Q: The target is an ArsR-family transcriptional regulator from Ferroglobus: MYETLNVSIFKVLSDPTRVRILLALMERSMSVLELADLLNLDQPLVSYHLKHLKKYGIVDVKRVDKYHIYSVNSEKKRVINLLLKTCKEGDVVEDILSELRNELSKYVGDRMANTLIENFKKRLQEKL

The starting antibody Fv, with heavy (HC) and light (LC) chains each numbered sequentially, is: VH: EVQLVESGGGLVKPGGSLKLSCAASGFTIDDYWMSWVRQSPEKRLEWVAEVRAGEDEKYYPDTLTGRFTISRDNAKNTLYLEMTSLRSEDTAMYYCASQQTRSYYWGQGTLVTVSA VL: DIVMTQSPSSLAVSVGEKVTMSCRSSQSISPGPGSPSLLAWFQQKPGQSPKMLIYWASKRASGVPDRFTGSGSGTDFTLTISSVQAEDLAVYYCKQSLKGYTFGGGTKLEIK

Structure prediction before any mutation:
């Protein structure tokens, strides 16, 4: 329970395909076929990543007739948006990291949020 | 290269049964929606069965419920259509089909003729 | 059931002419706001199985020439061939895939 939120969020961002899927879903909800078409990806690959995103509570699914429509979880949307901004810029931006820390503390408390941000900041600097 | 090859069609008497096969190559049938579509002698196209990608969830038109059954054998990469209580109006060319993201594949069809 | 109505039932044109044909659904065929209409166009040449030309009302399938254009929204859809070629002799079908699959009755295109 305690580590699922923090670990899954950062593991999600380690895969460029999951980042692309999340960026698309930040714009609107979509089906597997819509995501596959938009991102020029194979349907099974998109399904695979969506199962992982759903498992970690990052996306939700709504059934419309036979179609599964995915959206970013509304409670996590701001944290996910801040994480995506950090990945798109490719650099450590202290203002974005401060906002991310404050948002994370709502779910995990100040101490854990500080630890997660320091670890994330270190990983970003190592990739540079 | 994606290929769908239907077989098992033929002449059958009313009330009879027939099992159609669709051998797929170039893709894994469990990864995609698979369907059967028939074309009457009058050239009308009618969907008769569908199975969901990755799951055993099946769909049929209300008019055919209970008489036709779609299934997959993933080990053989083969789709089936089992038809029972056949009627003369079931006479048609039966196509296997798969919708993939930007493509839609059809086999060549197999002819089913139901007559006394 | 969603009924798909195509018109005209047939038409004949000369090579190089522009052709339009229509398909109307009895109700909306979109799974939700922002999602495309689940309308496809298929071409069936004599003696052949059908081939998809257009999906989601307006997107060309792989390998389909630019002269084929799909348009429309809501319940009214159009297939346009901007400059007909001899090889375009076929019957054209529309299909909805929101609730089951329903095909239109087809439009037969003949080349003069």
């Amino acid at each position: 329970m305690y580590e699922t939120l923090n670990v899954s969020i950062f593991k999600v961002l380690s895969d460029p395909t999951r980042v692309r899927i999340l960026l698309a879903l930040m714009e609107r909800s979509m089906s597997v076929l819509e995501l596959a078409d938009l991102l020029n990806l194979d349907q099974p690959l998109v399904s695979y990543h969506l199962k992982h995103l759903k498992k970690y509570g990052i996306v939700d699914v709504k059934r419309v007739d036979k179609y599964h429509i995915y959206s970013v979880n509304s409670e996590k949307k701001r944290v996910i948006n801040l994480l995506l901004k950090t990945c798109k810029e490719g650099d450590v931006v202290e203002d974005i990291l401060s906002e991310l820390r404050n948002e994370l503390s709502k779910y995990v408390g100040d101490r854990m949020a500080n630890t997660l941000i320091e670890n994330f900041k270190k990983r970003l600097q190592e990739k540079l | 290269e994606v290929q769908l090859v239907e077989s098992g069609g033929g002449l059958v008497k009313p009330g009879g049964s027939l099992k159609l096969s669709c051998a797929a190559s170039g893709f894994t049938i469990d990864d995609y929606w698979m369907s059967w579509v028939r074309q009457s002698p009058e050239k009308r196209l009618e969907w008769v069965a569908e199975v969901r990608a990755g799951e055993d969830e099946k769909y049929y038109p209300d008019t055919l419920t209970g008489r036709f059954t779609i299934s997959r054998d993933n080990a053989k990469n083969t789709l089936y259509l089992e038809m029972t209580s056949l009627r003369s109006e079931d006479t048609a060319m039966y196509y296997c089909a798969s919708q993939q993201t930007r493509s839609y594949y059809w086999g060549q069809g197999t002819l089913v003729t139901v007559s006394a | 059931d969603i009924v798909m109505t195509q018109s005209p039932s047939s038409l004949a044109v000369s090579v190089g002419e522009k052709v339009t044909m229509s398909c109307r659904s009895s109700q909306s065929i979109s799974p939700g706001p922002g999602s495309p209409s689940l309308l496809a166009w298929f071409q069936q040449k004599p003696g052949q199985s059908p081939k998809m030309l257009i999906y989601w009302a307006s997107k060309r399938a792989s390998g389909v020439p630019d002269r084929f254009t799909g348009s429309g929204s809501g319940t009214d859809f159009t297939l346009t061939i901007s400059s007909v070629q001899a090889e375009d002799l076929a019957v054209y079908y529309c299909k909805q895939s929101l609730k089951g699959y329903t095909f239109g009755g087809g439009t037969k295109l003949e080349i003069k």

A: Every structure here is computed, and every verdict on binding is a prediction rather than a measurement.

Q: The first step is HC T101N, in CDR-H3, where the threonine rests against target Ala36 and Asp37. How does it fare?

A: It scores about level with the start, which remains the incumbent. The asparagine hydrogen-bonds to target Asp42 and Gln43, but its old packing goes, as does that of HC Arg102 on target Asp37. Gains and losses may cancel.

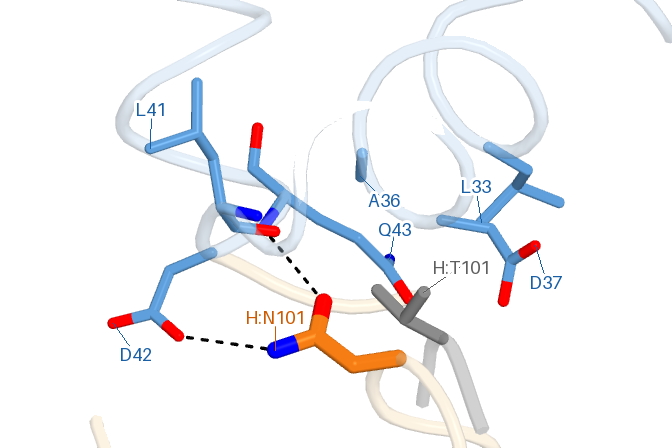
HC T101N near target Ala36, Asp37, Asp42 and Gln43, with the old side chain gray, the new one orange and the target blue. Throughout, dashed lines are the polar contacts of just the one model drawn; the text counts only contacts that most of the models share.

Q: Next come HC R52I and LC P36L. The arginine hydrogen-bonds to the backbone of target Lys66, close to the like-charged target Arg63, and the proline packs against target Glu34.

A: The pair scores below the incumbent. The isoleucine only grazes target Lys66, and the leucine finds no lasting partner. New contacts elsewhere with target Tyr67 and His68 apparently cannot make up the difference.

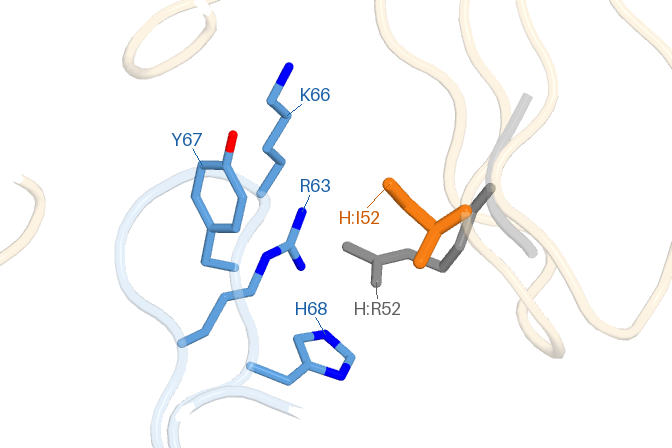
HC R52I beside target Arg63, Lys66, Tyr67 and His68.

Q: What about HC E57Q/R102T? The glutamate forms a salt bridge with target Arg63, while the arginine bridges to target Asp37 and hydrogen-bonds to its backbone.

A: This scores far below the incumbent, with no reliable placement on the target. Both replacements are neutral, so losing the salt bridges is a plausible cause, though their shares cannot be separated.

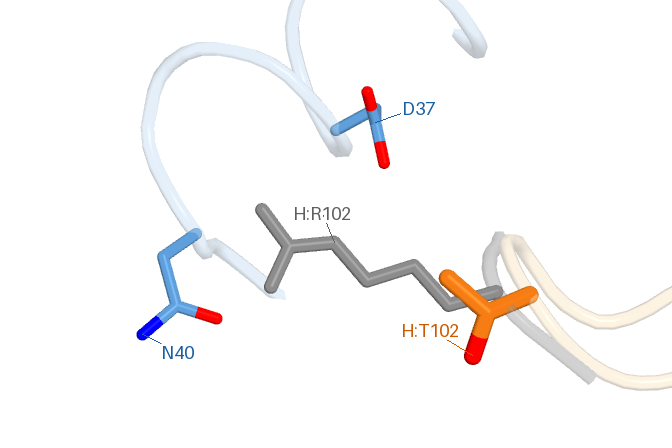
HC R102T with target Asp37 and Asn40.

Q: Take HC R52K/Y59H with LC P31G/L38I. HC Arg52 holds the backbone of target Lys66, and HC Tyr59 lies against that lysine while hydrogen-bonding to target Arg63. LC Pro31 brushes target Val64, and LC Leu38 packs against target Tyr67.

A: It scores far below the incumbent, and the modelled pose is too uncertain to read. Even fairly conservative swaps may add up when they surround the same stretch of target.

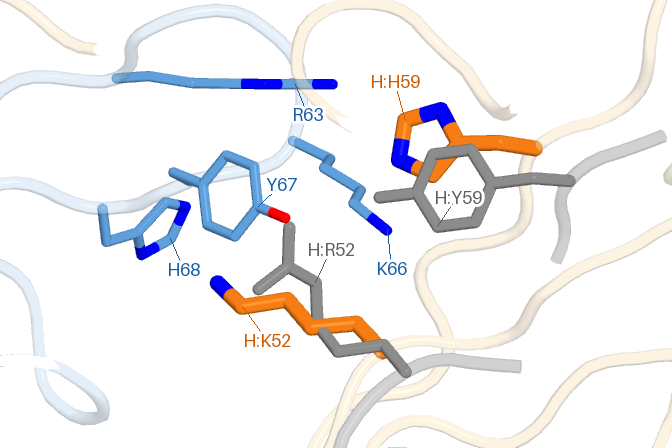
HC R52K/Y59H near target Arg63, Lys66, Tyr67 and His68.

Q: HC Y59H now comes with LC L38W/K99L/Y101F. Besides the contacts of HC Tyr59 and LC Leu38, LC Lys99 skims target Asp65 and LC Tyr101 skims target Lys66.

A: The combination scores below the incumbent. Packing grows: the tryptophan reaches target Tyr67 and Ile69, the leucine target Asp65, and the phenylalanine target Lys66. But the histidine makes no hydrogen bond to target Arg63, and LC Ser97 loses its bond to target Tyr67. Those polar links may matter more than added bulk.

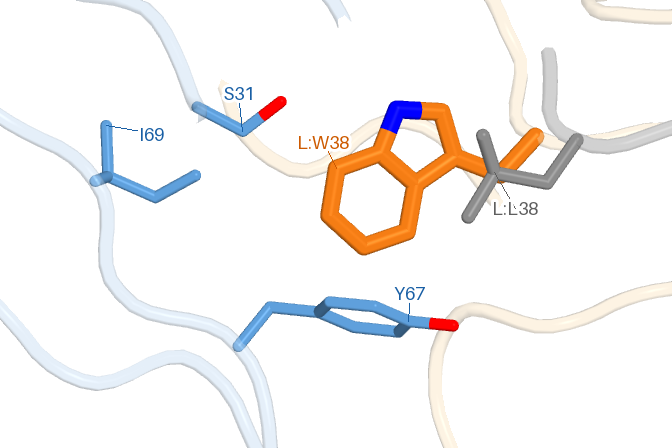
LC L38W with target Ser31, Tyr67 and Ile69.

Q: And LC G34D, in CDR-L1, where the glycine backbone hydrogen-bonds to target Arg28?

A: It scores much the same as the incumbent, which stays. The backbone bond survives, but the aspartate forms no salt bridge, so its charge seems to add little. LC Ser35 also loses a hydrogen bond to target Glu34.

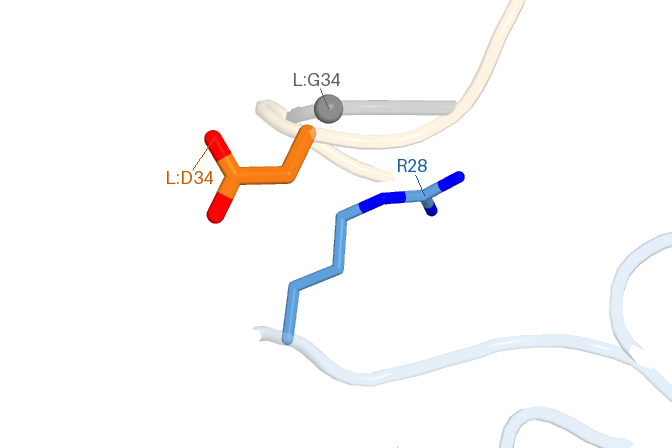
LC G34D beside target Arg28.

Q: LC Y101E changes the CDR-L3 tyrosine that just reaches target Lys66. What happens?

A: It scores above the incumbent and replaces it. The glutamate forms a salt bridge with target Lys66, and HC Glu50, already paired with that lysine, now packs against it too. A second carboxylate probably suits the positive charge better than a loosely placed ring.

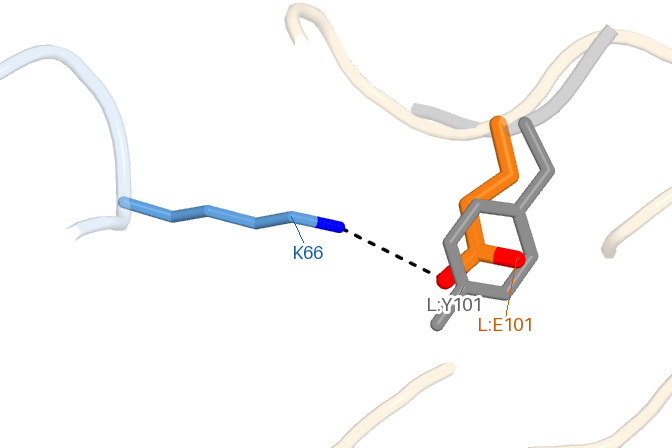
LC Y101E with target Lys66.

Q: On that background, what of HC E50N with LC K59I? The glutamate pairs with target Lys66, and the CDR-L2 lysine with target Asp37.

A: Together they score below the incumbent. The asparagine hardly meets target Lys66, the isoleucine has no stable contact, and LC Ser97 loses its backbone bond to target Tyr67. The missing salt bridges are the likely cost.

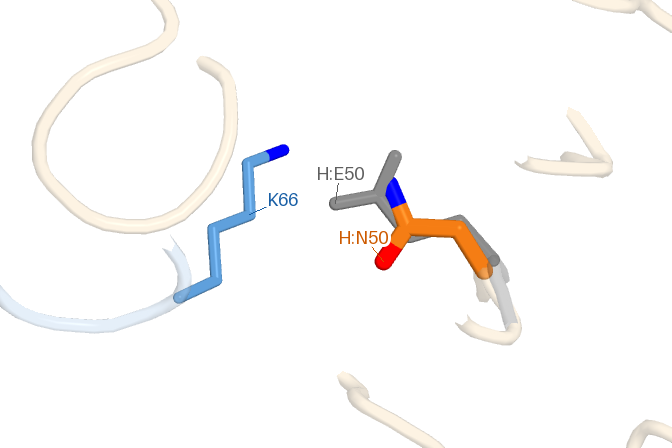
HC E50N with target Lys66.

Q: Consider LC P31R/L98F. The proline is at the fringe of target Val64, and the leucine now only brushes target Asp65 and Tyr67.

A: This scores above the incumbent, and both mutations are carried forward. The arginine bridges to target Glu34 and packs against target Val64 and Ile69, despite nearby target Arg28. The phenylalanine stays peripheral. The contacts point to the arginine's reach and charge, but neither mutation is tested alone.

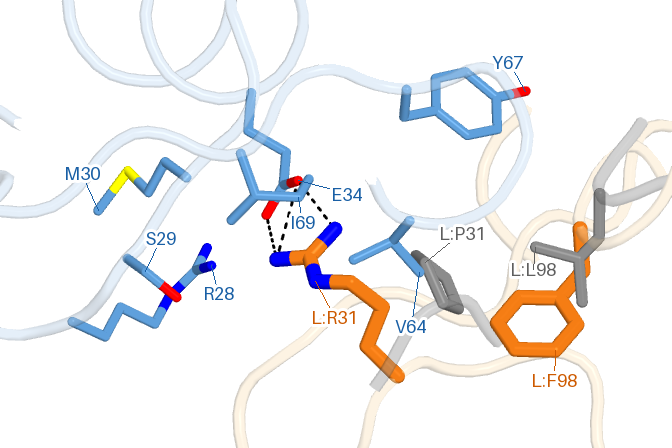
LC P31R/L98F among target Arg28, Glu34, Val64, Tyr67 and Ile69.

Q: Then there is HC Y32K/E57L/Y59R with LC Y55N. HC Tyr32 lies against target Gln43 and Pro44, HC Glu57 pairs with target Arg63, and HC Tyr59 flanks target Lys66. LC Tyr55, in the framework, packs on and hydrogen-bonds to target Asp37.

A: The variant scores far below the incumbent, with no trustworthy pose. It strips away aromatic surfaces and an acid while adding positive charge near target Arg63 and Lys66. Lost packing and repulsion could both contribute.

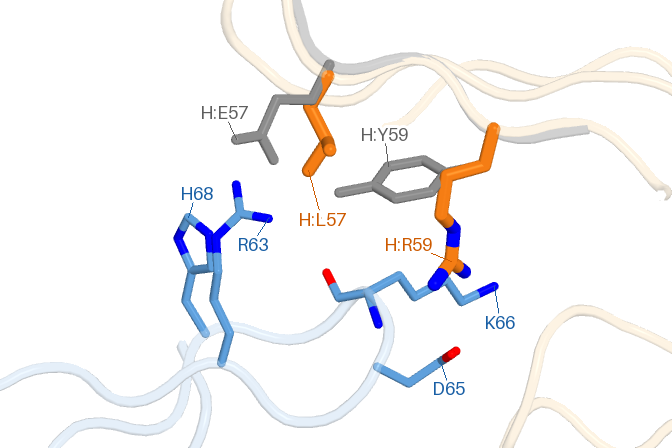
HC E57L/Y59R laid onto the earlier design's pose, near target Arg63, Asp65, Lys66 and His68.

Q: How about LC S97T/G100F, in CDR-L3? The serine hydrogen-bonds to target Tyr67, and the glycine backbone to target Asp65.

A: That scores below the incumbent. The threonine preserves the serine's bonds, while the phenylalanine loses touch with the target. The loop may need glycine's flexibility to present its backbone, though the threonine could share the blame.

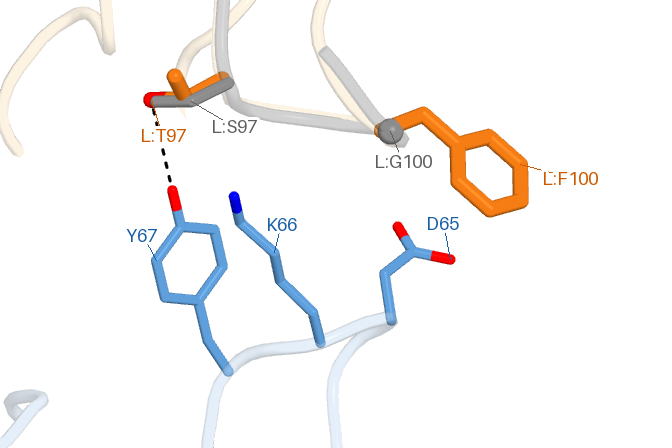
LC S97T/G100F with target Asp65, Lys66 and Tyr67.

Q: LC G34D returns, now with LC Arg31 nearby. The glycine backbone still bonds to target Arg28.

A: It scores about even with the incumbent and is not kept. The aspartate makes only glancing contact with target Arg28, so the backbone bond appears dispensable here.

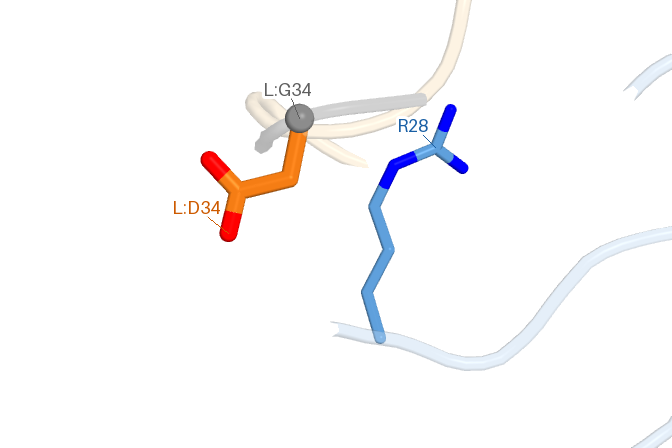
LC G34D next to target Arg28.

Q: What about HC W33A with LC G32S/G34D/W56F? HC Trp33 packs against target Lys66, LC Gly32 has no regular partner, LC Gly34 bonds to target Arg28, and LC Trp56 covers target Leu33, Glu34 and Asp37.

A: The set scores above the incumbent and takes its place. The phenylalanine covers the same patch, the aspartate keeps the backbone bond and packs against target Arg28, and the alanine and serine make no sustained contact. HC Arg52 gains a hydrogen bond to target His68, and HC Thr101 bonds to target Gln43. Smaller side chains may let the loops settle differently, but no single mutation can be credited.

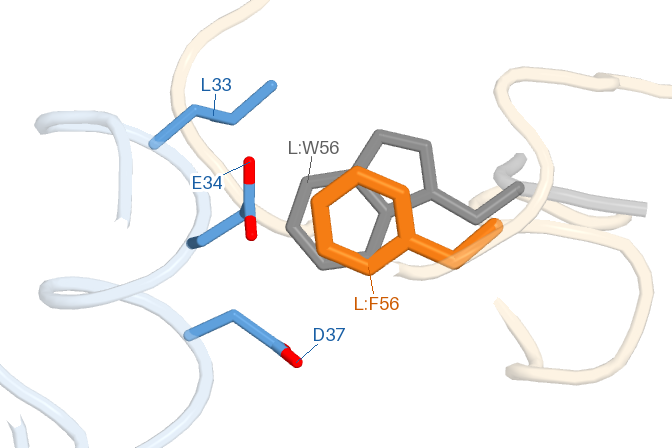
LC W56F against target Leu33, Glu34 and Asp37.

Q: Take HC D31E/Y32H with LC D34E/L38F. HC Asp31 touches target Pro44, HC Tyr32 target Gln43 and Pro44, LC Asp34 target Arg28, and LC Leu38 target Tyr67.

A: This scores below the incumbent. Each replacement keeps its partners, although LC Glu34 no longer packs against target Arg28. HC Arg52 leaves target His68 and approaches the like-charged target Lys66, while LC Glu101 loses packing on that lysine. These indirect shifts may explain the drop.

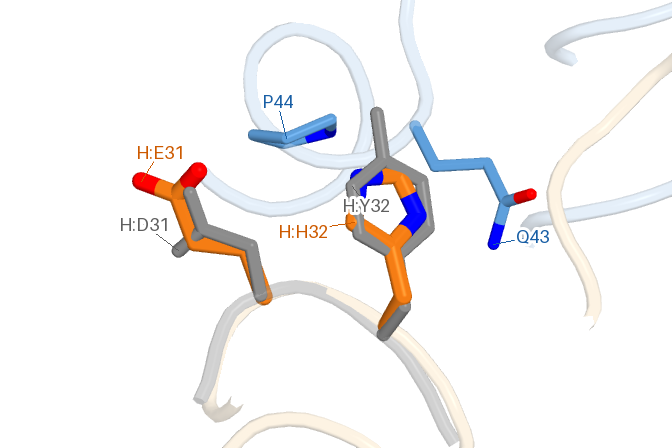
HC D31E/Y32H with target Gln43 and Pro44.

Q: Which design is best overall?

A: The one carrying HC W33A and LC P31R/G32S/G34D/W56F/L98F/Y101E. It scores far above the start, with a confidently predicted interface: VH: EVQLVESGGGLVKPGGSLKLSCAASGFTIDDYAMSWVRQSPEKRLEWVAEVRAGEDEKYYPDTLTGRFTISRDNAKNTLYLEMTSLRSEDTAMYYCASQQTRSYYWGQGTLVTVSA VL: DIVMTQSPSSLAVSVGEKVTMSCRSSQSISRSPDSPSLLAWFQQKPGQSPKMLIYFASKRASGVPDRFTGSGSGTDFTLTISSVQAEDLAVYYCKQSFKGETFGGGTKLEIK

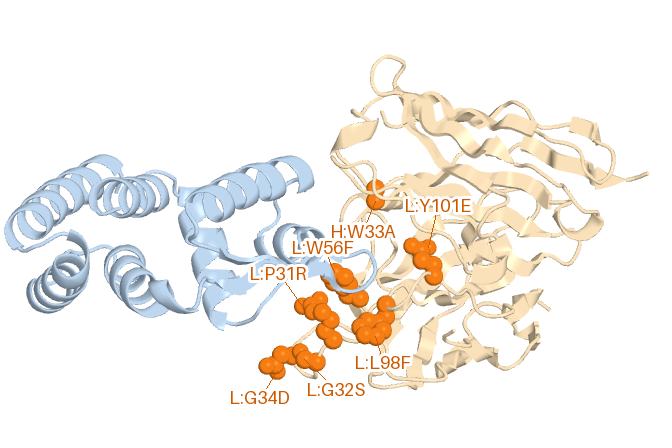
The whole final complex, with the target pale blue, the binder pale orange and side chains that differ from the start as orange spheres.

Q: What does this target want from a binder?

A: The predictions favor matched charges, most clearly acids at HC 50 and LC 101 around target Lys66; LC Y101E is the only gain traced to a single mutation. They also favor HC Glu57 opposite target Arg63, HC Arg102 and LC Lys59 opposite target Asp37, and LC Arg31 reaching target Glu34, though that evidence comes from combined mutations.

Around those pairs, the best model has aromatic rings at HC 32, HC 59, LC 55 and LC 56, leucine at LC 38, and hydrogen bonds from HC Arg52, LC Ser97 and the backbone of LC Gly100. The predictions argue against neutralizing the salt bridges, adding positive charge near target Arg63 and Lys66, or trading hydrogen bonds for hydrophobic bulk.